The target is a STAS domain-containing protein from Polynucleobacter.

Target sequence: MPYTLPSTLTQQNALAVEADGLRDLAKLERVDCAALSDFDSSALAVLIAWQKKLRQVQRELILVSPPPKLCVLAQVYGVAELLGTPAA

Starting nanobody sequence: QVQLQESGGGLVQPGGSLRLSCAASGRISSSDYMSWFRQAPGKEREFVATADYDGSSTFYADSVQGRFTVSRDNAKNTVYLQMNSLKPEDTAVYYCAILRVLSSTSLREYWGQGTQVTVSS

Here is the predicted structure of the unmutated complex.
């Protein structure tokens, strides 16, 4: 089963979402971003934390349907390659 | 093809304000993000602020949050950066960019020529 991101992922709930995803690393090999619509750079922080943890156990974070806004943020913060989002 | 022209840079004292403009020509997509970056001497270019096409979603680098405001005038295809409470560390060449997501694997960048901002006492 994939891990489904909530529609809102901001500073307010980022730590909780981060912890929740870490309960089952296998789900993070398929993160469904389709519902994500209200977010800030905290969303990147969560995804980065997940990718680092996955790589410690030789797995990869895979994002499904990342919204264009998230891809732009990943590019401007220089983490597009780390997260597997579109890069220039 | 998109061309970008920045203006509004200059010399200002600490605590002062400047308003930068970036006029876009050519075809602008509703999926385009207009962004501001800056590059100080001897440093790497860094992100400052971005807005989606209709201005409904904006983001700022932590170092400028609360001091800078990005806004748009779609009738003029122009994005603005209002810079308040300027500090010497804001001194840089400021660049306007359009970021366009083309696919799940491809993103296109269009860049302006830059405008100098100098904050000095």
């Amino acid at each position: 089963m994939p891990y489904t991101l909530p529609s809102t992922l901001t500073q307010q709930n980022a730590l909780a979402v981060e912890a929740d995803g870490l309960r089952d690393l296998a789900k993070l090999e398929r993160v469904d971003c389709a519902a994500l619509s209200d977010f800030d750079s905290s969303a990147l922080a969560v995804l980065i934390a997940w990718q680092k943890k996955l790589r410690q156990v030789q797995r990869e974070l895979i994002l499904v349907s990342p919204p264009p806004k998230l891809c732009v943020l990943a590019q401007v913060y220089g983490v597009a390659e780390l997260l597997g989002t579109p890069a220039a | 093809q998109v061309q970008l022209q920045e203006s509004g840079g200059g010399l200002v004292q600490p605590g002062g304000s400047l308003r930068l403009s970036c006029a876009a020509s050519g075809r602008i997509s509703s999926s385009d993000y207009m962004s501001w970056f800056r590059q100080a001497p001897g440093k790497e270019r860094e992100f400052v602020a971005t807005a989606d096409y209709d201005g409904s979603s904006t983001f700022y680098a932590d170092s400028v949050q609360g001091r800078f405001t990005v806004s748009r005038d779609n009738a003029k295809n122009t994005v603005y950066l209002q810079m308040n409470s300027l500090k010497p560390e804001d001194t840089a060449v400021y660049y306007c960019a359009i970021l366009r997501v083309l696919s799940s694997t491809s993103l296109r960048e269009y860049w302006g020529q830059g405008t100098q901002v100098t904050v000095s006492s």

All structures and outcomes here are computed rather than measured, so every statement about binding is a prediction from a modelled interface.

## Mutant 1

Q: What does p.Ser31Thr + p.Glu109Ser do to the starting nanobody?

A: It is predicted to strengthen binding and becomes the parent, the design on which further swaps are made. Binder position 31 makes no steady contact before or after. In CDR3, Glu109 hydrogen-bonds to target Gln75 and rests on Ala88, whereas Ser109 only grazes Ala88. Binder Leu107 shifts from target Ala87 to Ala88, Ser57 loses its hydrogen bond to target Lys69, and Leu99 loosens against target Gln75. These contacts do not explain the gain, and neither swap can be credited alone.

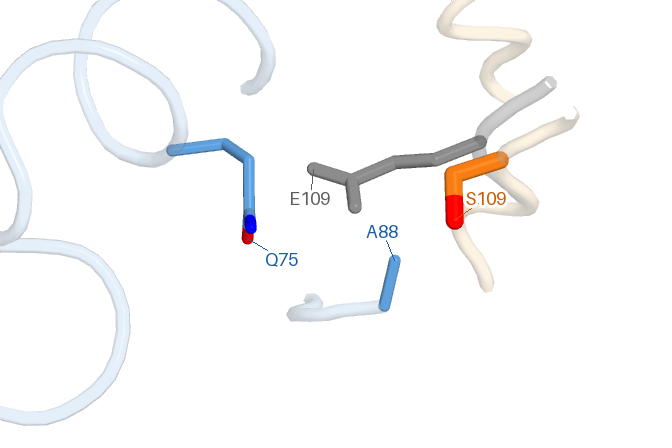
The p.Glu109Ser swap, with the old side chain gray, the new one orange, and target Gln75 and Ala88 blue. Only one of the repeated predictions is pictured each time, with dashes for its possible hydrogen bonds; some don't hold up in repeat predictions, and the text doesn't count them.

## Mutant 2

Q: How does p.Ser104Asp in CDR3 fare?

A: The modelled interface deteriorates sharply. The parent's Ser104 only brushes target Pro66 and Pro86, yet the mutant cannot be placed reliably. A charge may be costly beside these nonpolar rings.

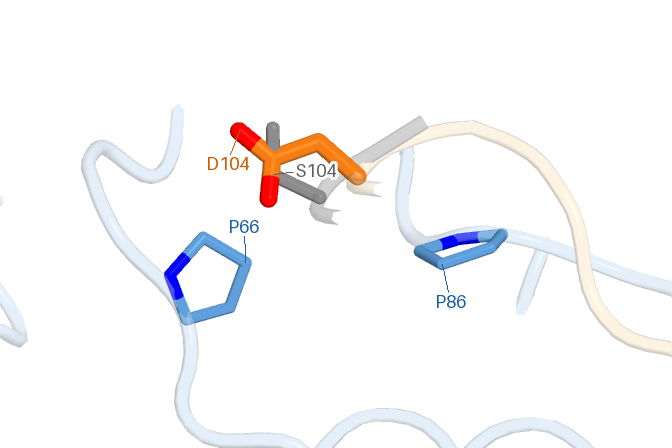
The p.Ser104Asp swap beside target Pro66 and Pro86.

## Mutant 3

Q: What follows from p.Ser103Glu, one position earlier?

A: This mutant is expected to be a much weaker binder. Binder Ser103 hardly reaches target Pro86, and with glutamate no dependable pose emerges. So faint a contact does not explain the loss.

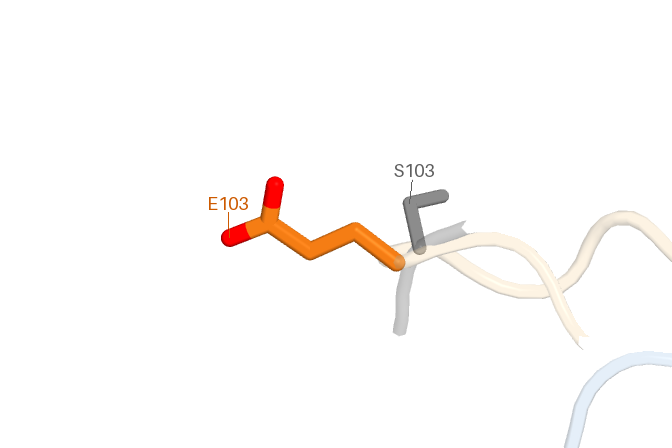
The p.Ser103Glu swap overlaid on the parent's pose, with no target residue close enough to draw.

## Mutant 4

Q: What happens with p.Val101Gly in CDR3?

A: It is predicted to weaken binding greatly. Binder Val101 lies against target Pro68, while the mutant's placement is uncertain. Glycine probably sacrifices that hydrophobic contact and makes the loop floppier.

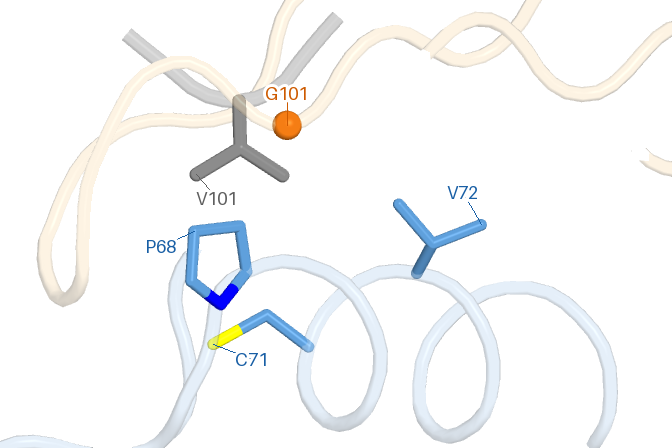
The p.Val101Gly swap with target Pro68, Cys71 and Val72.

## Mutant 5

Q: How does CDR3 respond to p.Ser104Leu + p.Thr105Ile?

A: The modelled interface deteriorates severely. Binder Ser104 skims target Pro66 and Pro86, and Thr105 skims the latter, but the mutant has no trustworthy pose. Larger hydrophobic side chains may disturb the loop, though their effects cannot be separated.

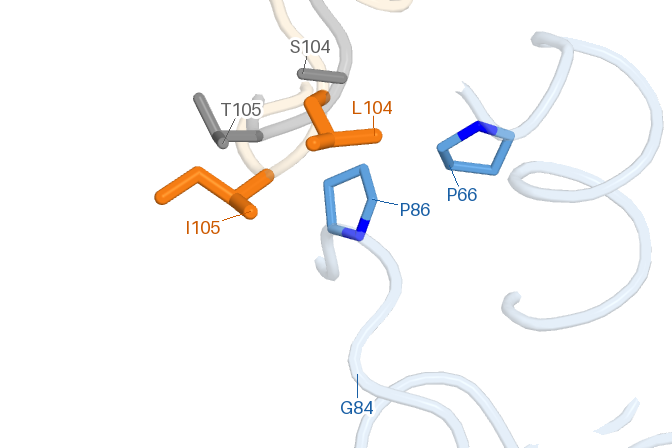
The p.Ser104Leu + p.Thr105Ile swaps overlaid on the parent's pose, with target Pro66, Gly84 and Pro86.

## Mutant 6

Q: What is the effect of p.Ser103Leu?

A: Much weaker binding is predicted. The parent's serine just grazes target Pro86, and the leucine's contacts cannot be established. Since glutamate also fares badly here, the loop may need a small residue at this position.

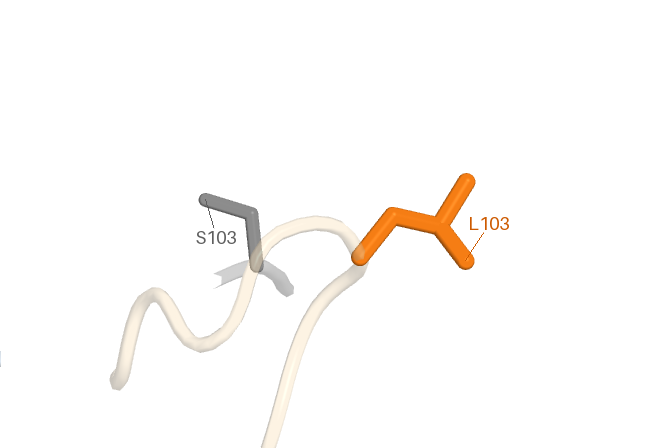
The p.Ser103Leu swap, with no target residue within drawing range.

## Mutant 7

Q: What does p.Thr50Phe do in CDR2?

A: It is predicted to weaken binding. Binder Thr50 has no steady contact, whereas Phe50 meets target Lys69, Val72 and Leu73. Binder Tyr33 also gains contact with target Pro68 and a hydrogen bond to the Lys69 backbone, but the backbone of binder Tyr60 loses its hydrogen bond to target Tyr77. The ring may wedge the partners into a poorer fit despite the added contacts.

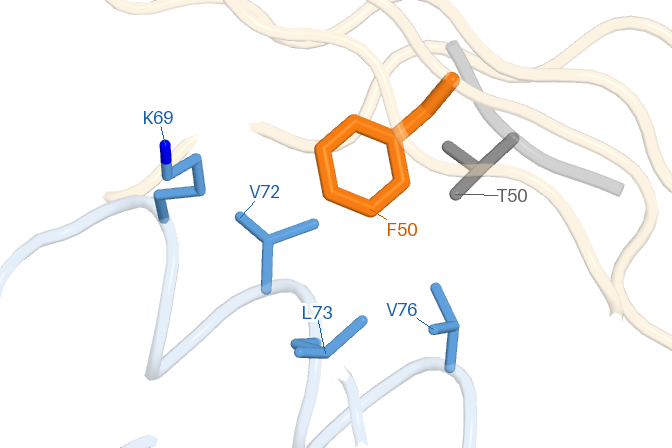
The p.Thr50Phe swap with target Lys69, Val72, Leu73 and Val76.

## Mutant 8

Q: How does p.Ile28Thr in CDR1 compare with the parent?

A: It is expected to be a weaker binder. Neither side chain touches the target steadily, and binder Ser57 even regains its hydrogen bond to target Lys69. The contacts leave this result unexplained.

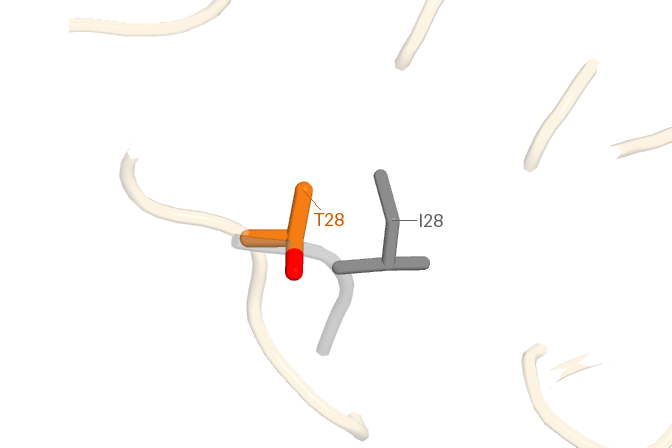
The p.Ile28Thr swap, with no target residue near enough to show.

## Mutant 9

Q: What comes of p.Leu107Phe in CDR3?

A: The modelled interface deteriorates greatly. Binder Leu107 nestles against target Gln75, Pro86 and Ala88, while the mutant finds no convincing pose. A rigid ring may not fit where the branched leucine does.

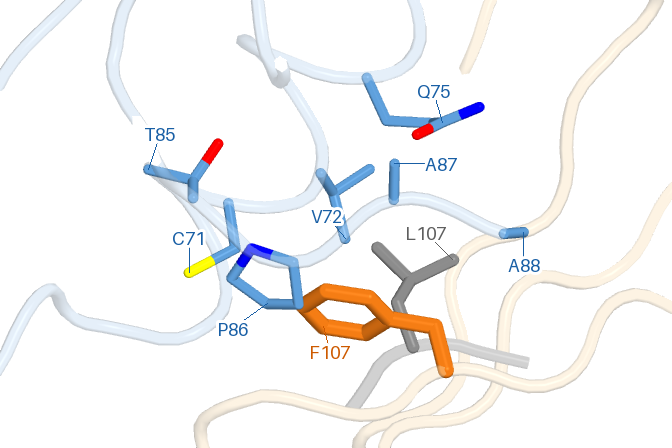
The p.Leu107Phe swap overlaid on the parent's pose, with target residues including Gln75, Pro86 and Ala88.

## Mutant 10

Q: What happens with p.Tyr33Trp in CDR1?

A: It is predicted to strengthen binding, and this mutant becomes the parent. Binder Trp33 sits against target Lys69 and Val72, just as tyrosine does. Its broader ring plausibly covers more of the valine and of the lysine's hydrocarbon stem.

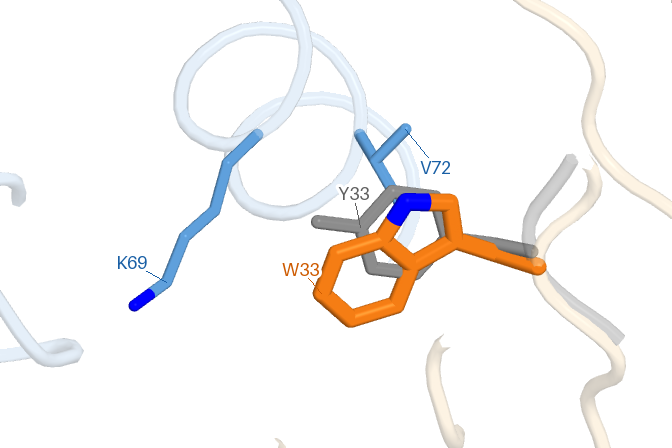
The p.Tyr33Trp swap beside target Lys69 and Val72.

## Mutant 11

Q: How does p.Ser104Lys + p.Leu107Trp fare?

A: The mutant is expected to be a far weaker binder. In the parent, Ser104 brushes target Pro86 and Leu107 lies against target Gln75, Pro86 and Ala88, but the new contacts cannot be modelled reliably. Either swap could be responsible, since both positions are sensitive to single swaps.

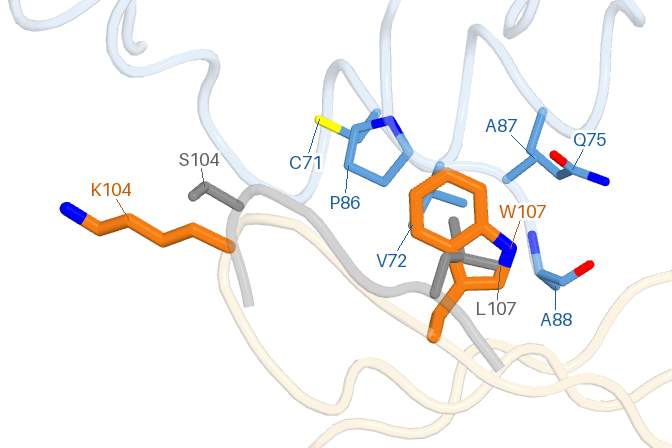
The p.Ser104Lys + p.Leu107Trp swaps, with target residues including Gln75, Pro86 and Ala88.

## Mutant 12

Q: What does p.Phe59Leu + p.Leu99Phe do across CDR2 and CDR3?

A: It is predicted to weaken binding greatly. Binder Phe59 spans target Asp40, Lys69 and Leu73, whereas leucine keeps only Leu73 and adds Tyr77. Binder Leu99 skims target Val72, Gln75 and Val76, and phenylalanine presses on the latter two. Binder Tyr60 loses its backbone hydrogen bond to target Tyr77. The losses may outweigh the new packing, but neither swap is isolated.

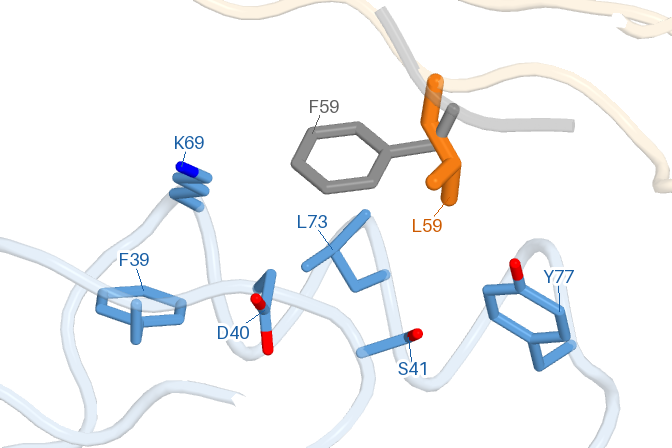
The p.Phe59Leu swap, with target residues including Asp40, Lys69, Leu73 and Tyr77.

## Mutant 13

Q: What is the effect of p.Leu107Tyr?

A: The modelled interface deteriorates sharply. Leucine's fit against target Gln75, Pro86 and Ala88 gives way to an uncertain pose. Every mutant with an aromatic residue here fares badly, which suggests limited room.

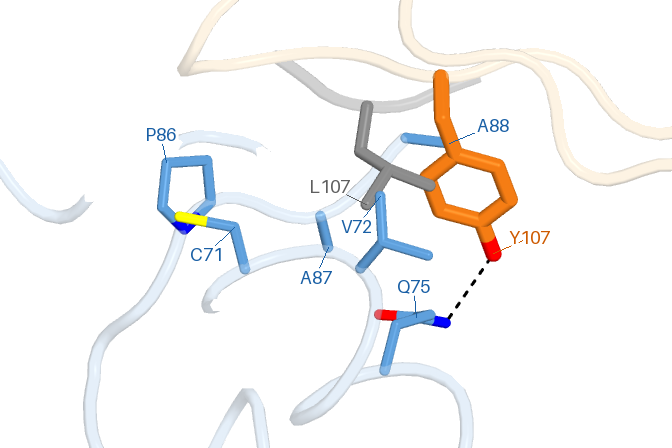
The p.Leu107Tyr swap, with target residues including Gln75, Pro86 and Ala88.

## Mutant 14

Q: What follows from p.Trp33Leu + p.Leu99Met?

A: A much weaker binder is expected. The parent's Trp33 covers target Lys69 and Val72, and its Leu99 grazes target Val72, Gln75 and Val76. The mutant cannot be positioned with confidence. Losing the broad ring is a plausible cause, though methionine may contribute.

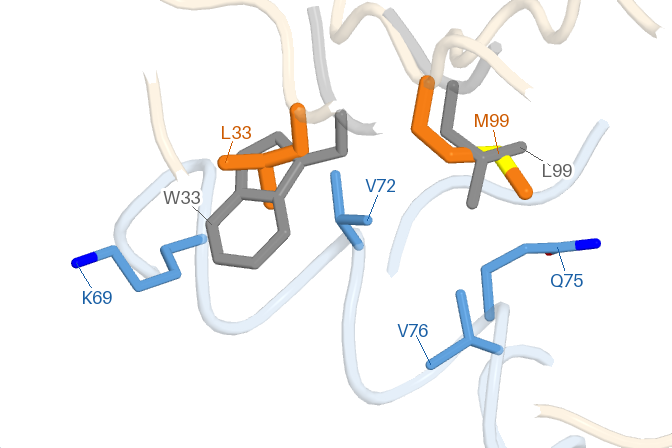
The p.Trp33Leu + p.Leu99Met swaps with target Lys69, Val72, Gln75 and Val76.

## Mutant 15

Q: How does p.Ser57Asp in CDR2 compare with the parent?

A: The modelled interface improves, and the swap is carried forward. Binder Ser57 scarcely reaches target Lys69, whereas Asp57 forms a salt bridge with it. Pairing these opposite charges probably accounts for the gain.

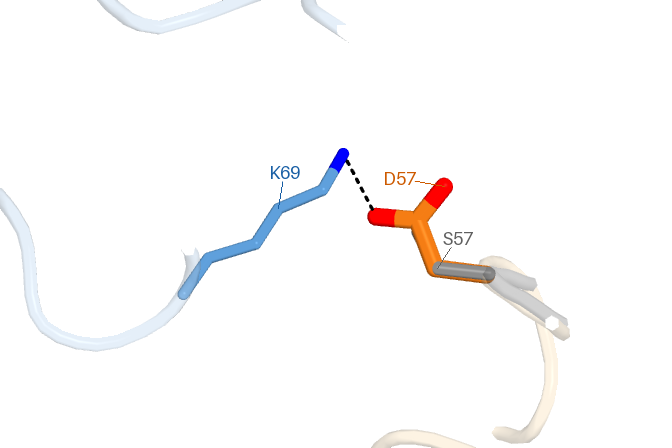
The p.Ser57Asp swap beside target Lys69.

## Mutant 16

Q: What comes of p.Phe59Ile in CDR2?

A: It is predicted to weaken binding. Binder Ile59 keeps phenylalanine's contact with target Leu73 but loses Asp40 and Lys69, although binder Asp57 now also leans on that lysine. As with leucine, the smaller side chain seems unable to span this patch.

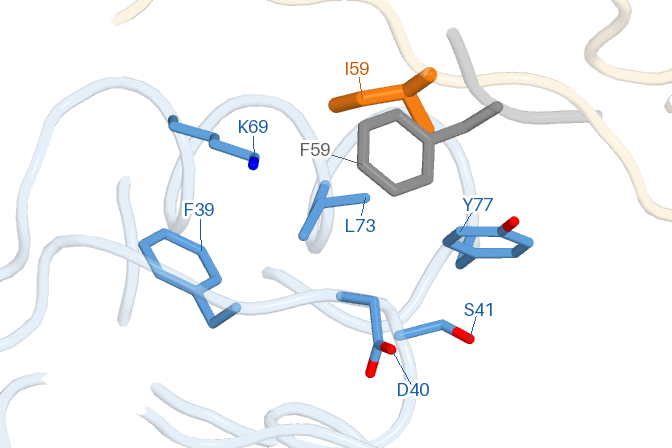
The p.Phe59Ile swap, with target residues including Asp40, Lys69 and Leu73.

## The resulting design

The best design is mutant 15, which carries p.Ser31Thr + p.Tyr33Trp + p.Ser57Asp + p.Glu109Ser. It is expected to be a far stronger binder than the starting nanobody, and its interface is modelled with confidence.

Final sequence: QVQLQESGGGLVQPGGSLRLSCAASGRISSTDWMSWFRQAPGKEREFVATADYDGSDTFYADSVQGRFTVSRDNAKNTVYLQMNSLKPEDTAVYYCAILRVLSSTSLRSYWGQGTQVTVSS

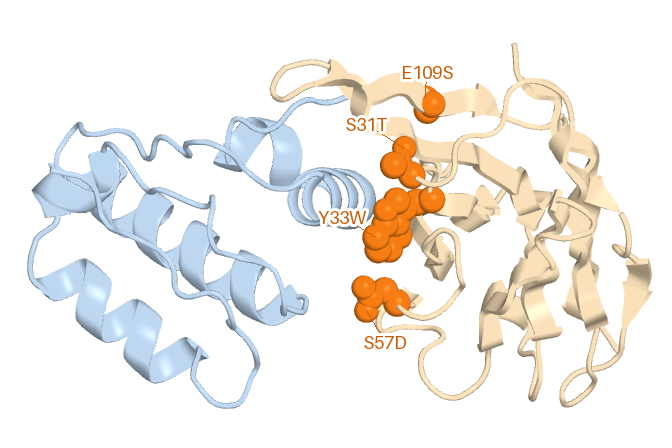
The whole final complex, with the target pale blue, the binder pale orange and the side chains that differ from the start as orange spheres.

## What this target wants

The predictions favor a binder that covers the target's helical stretch from Pro68 to Tyr77. Around target Lys69, they favor a broad aromatic at binder position 33, an acidic residue at 57 and phenylalanine at 59. Framework Phe37 and Phe47 cover target Val76, and the backbone of binder Tyr60 hydrogen-bonds to target Tyr77. In CDR3, branched hydrophobic residues are favored: Val101 against target Pro68, and Leu107 against target Gln75, Pro86 and Ala88. Binder Thr31 and Ser109 are supported only as a pair.

The predictions disfavor aromatics at binder positions 50 and 107, smaller aliphatic residues at 59, glycine at 101, threonine at 28, and larger or charged replacements for Ser103 and Ser104, even though those serines hardly touch the target.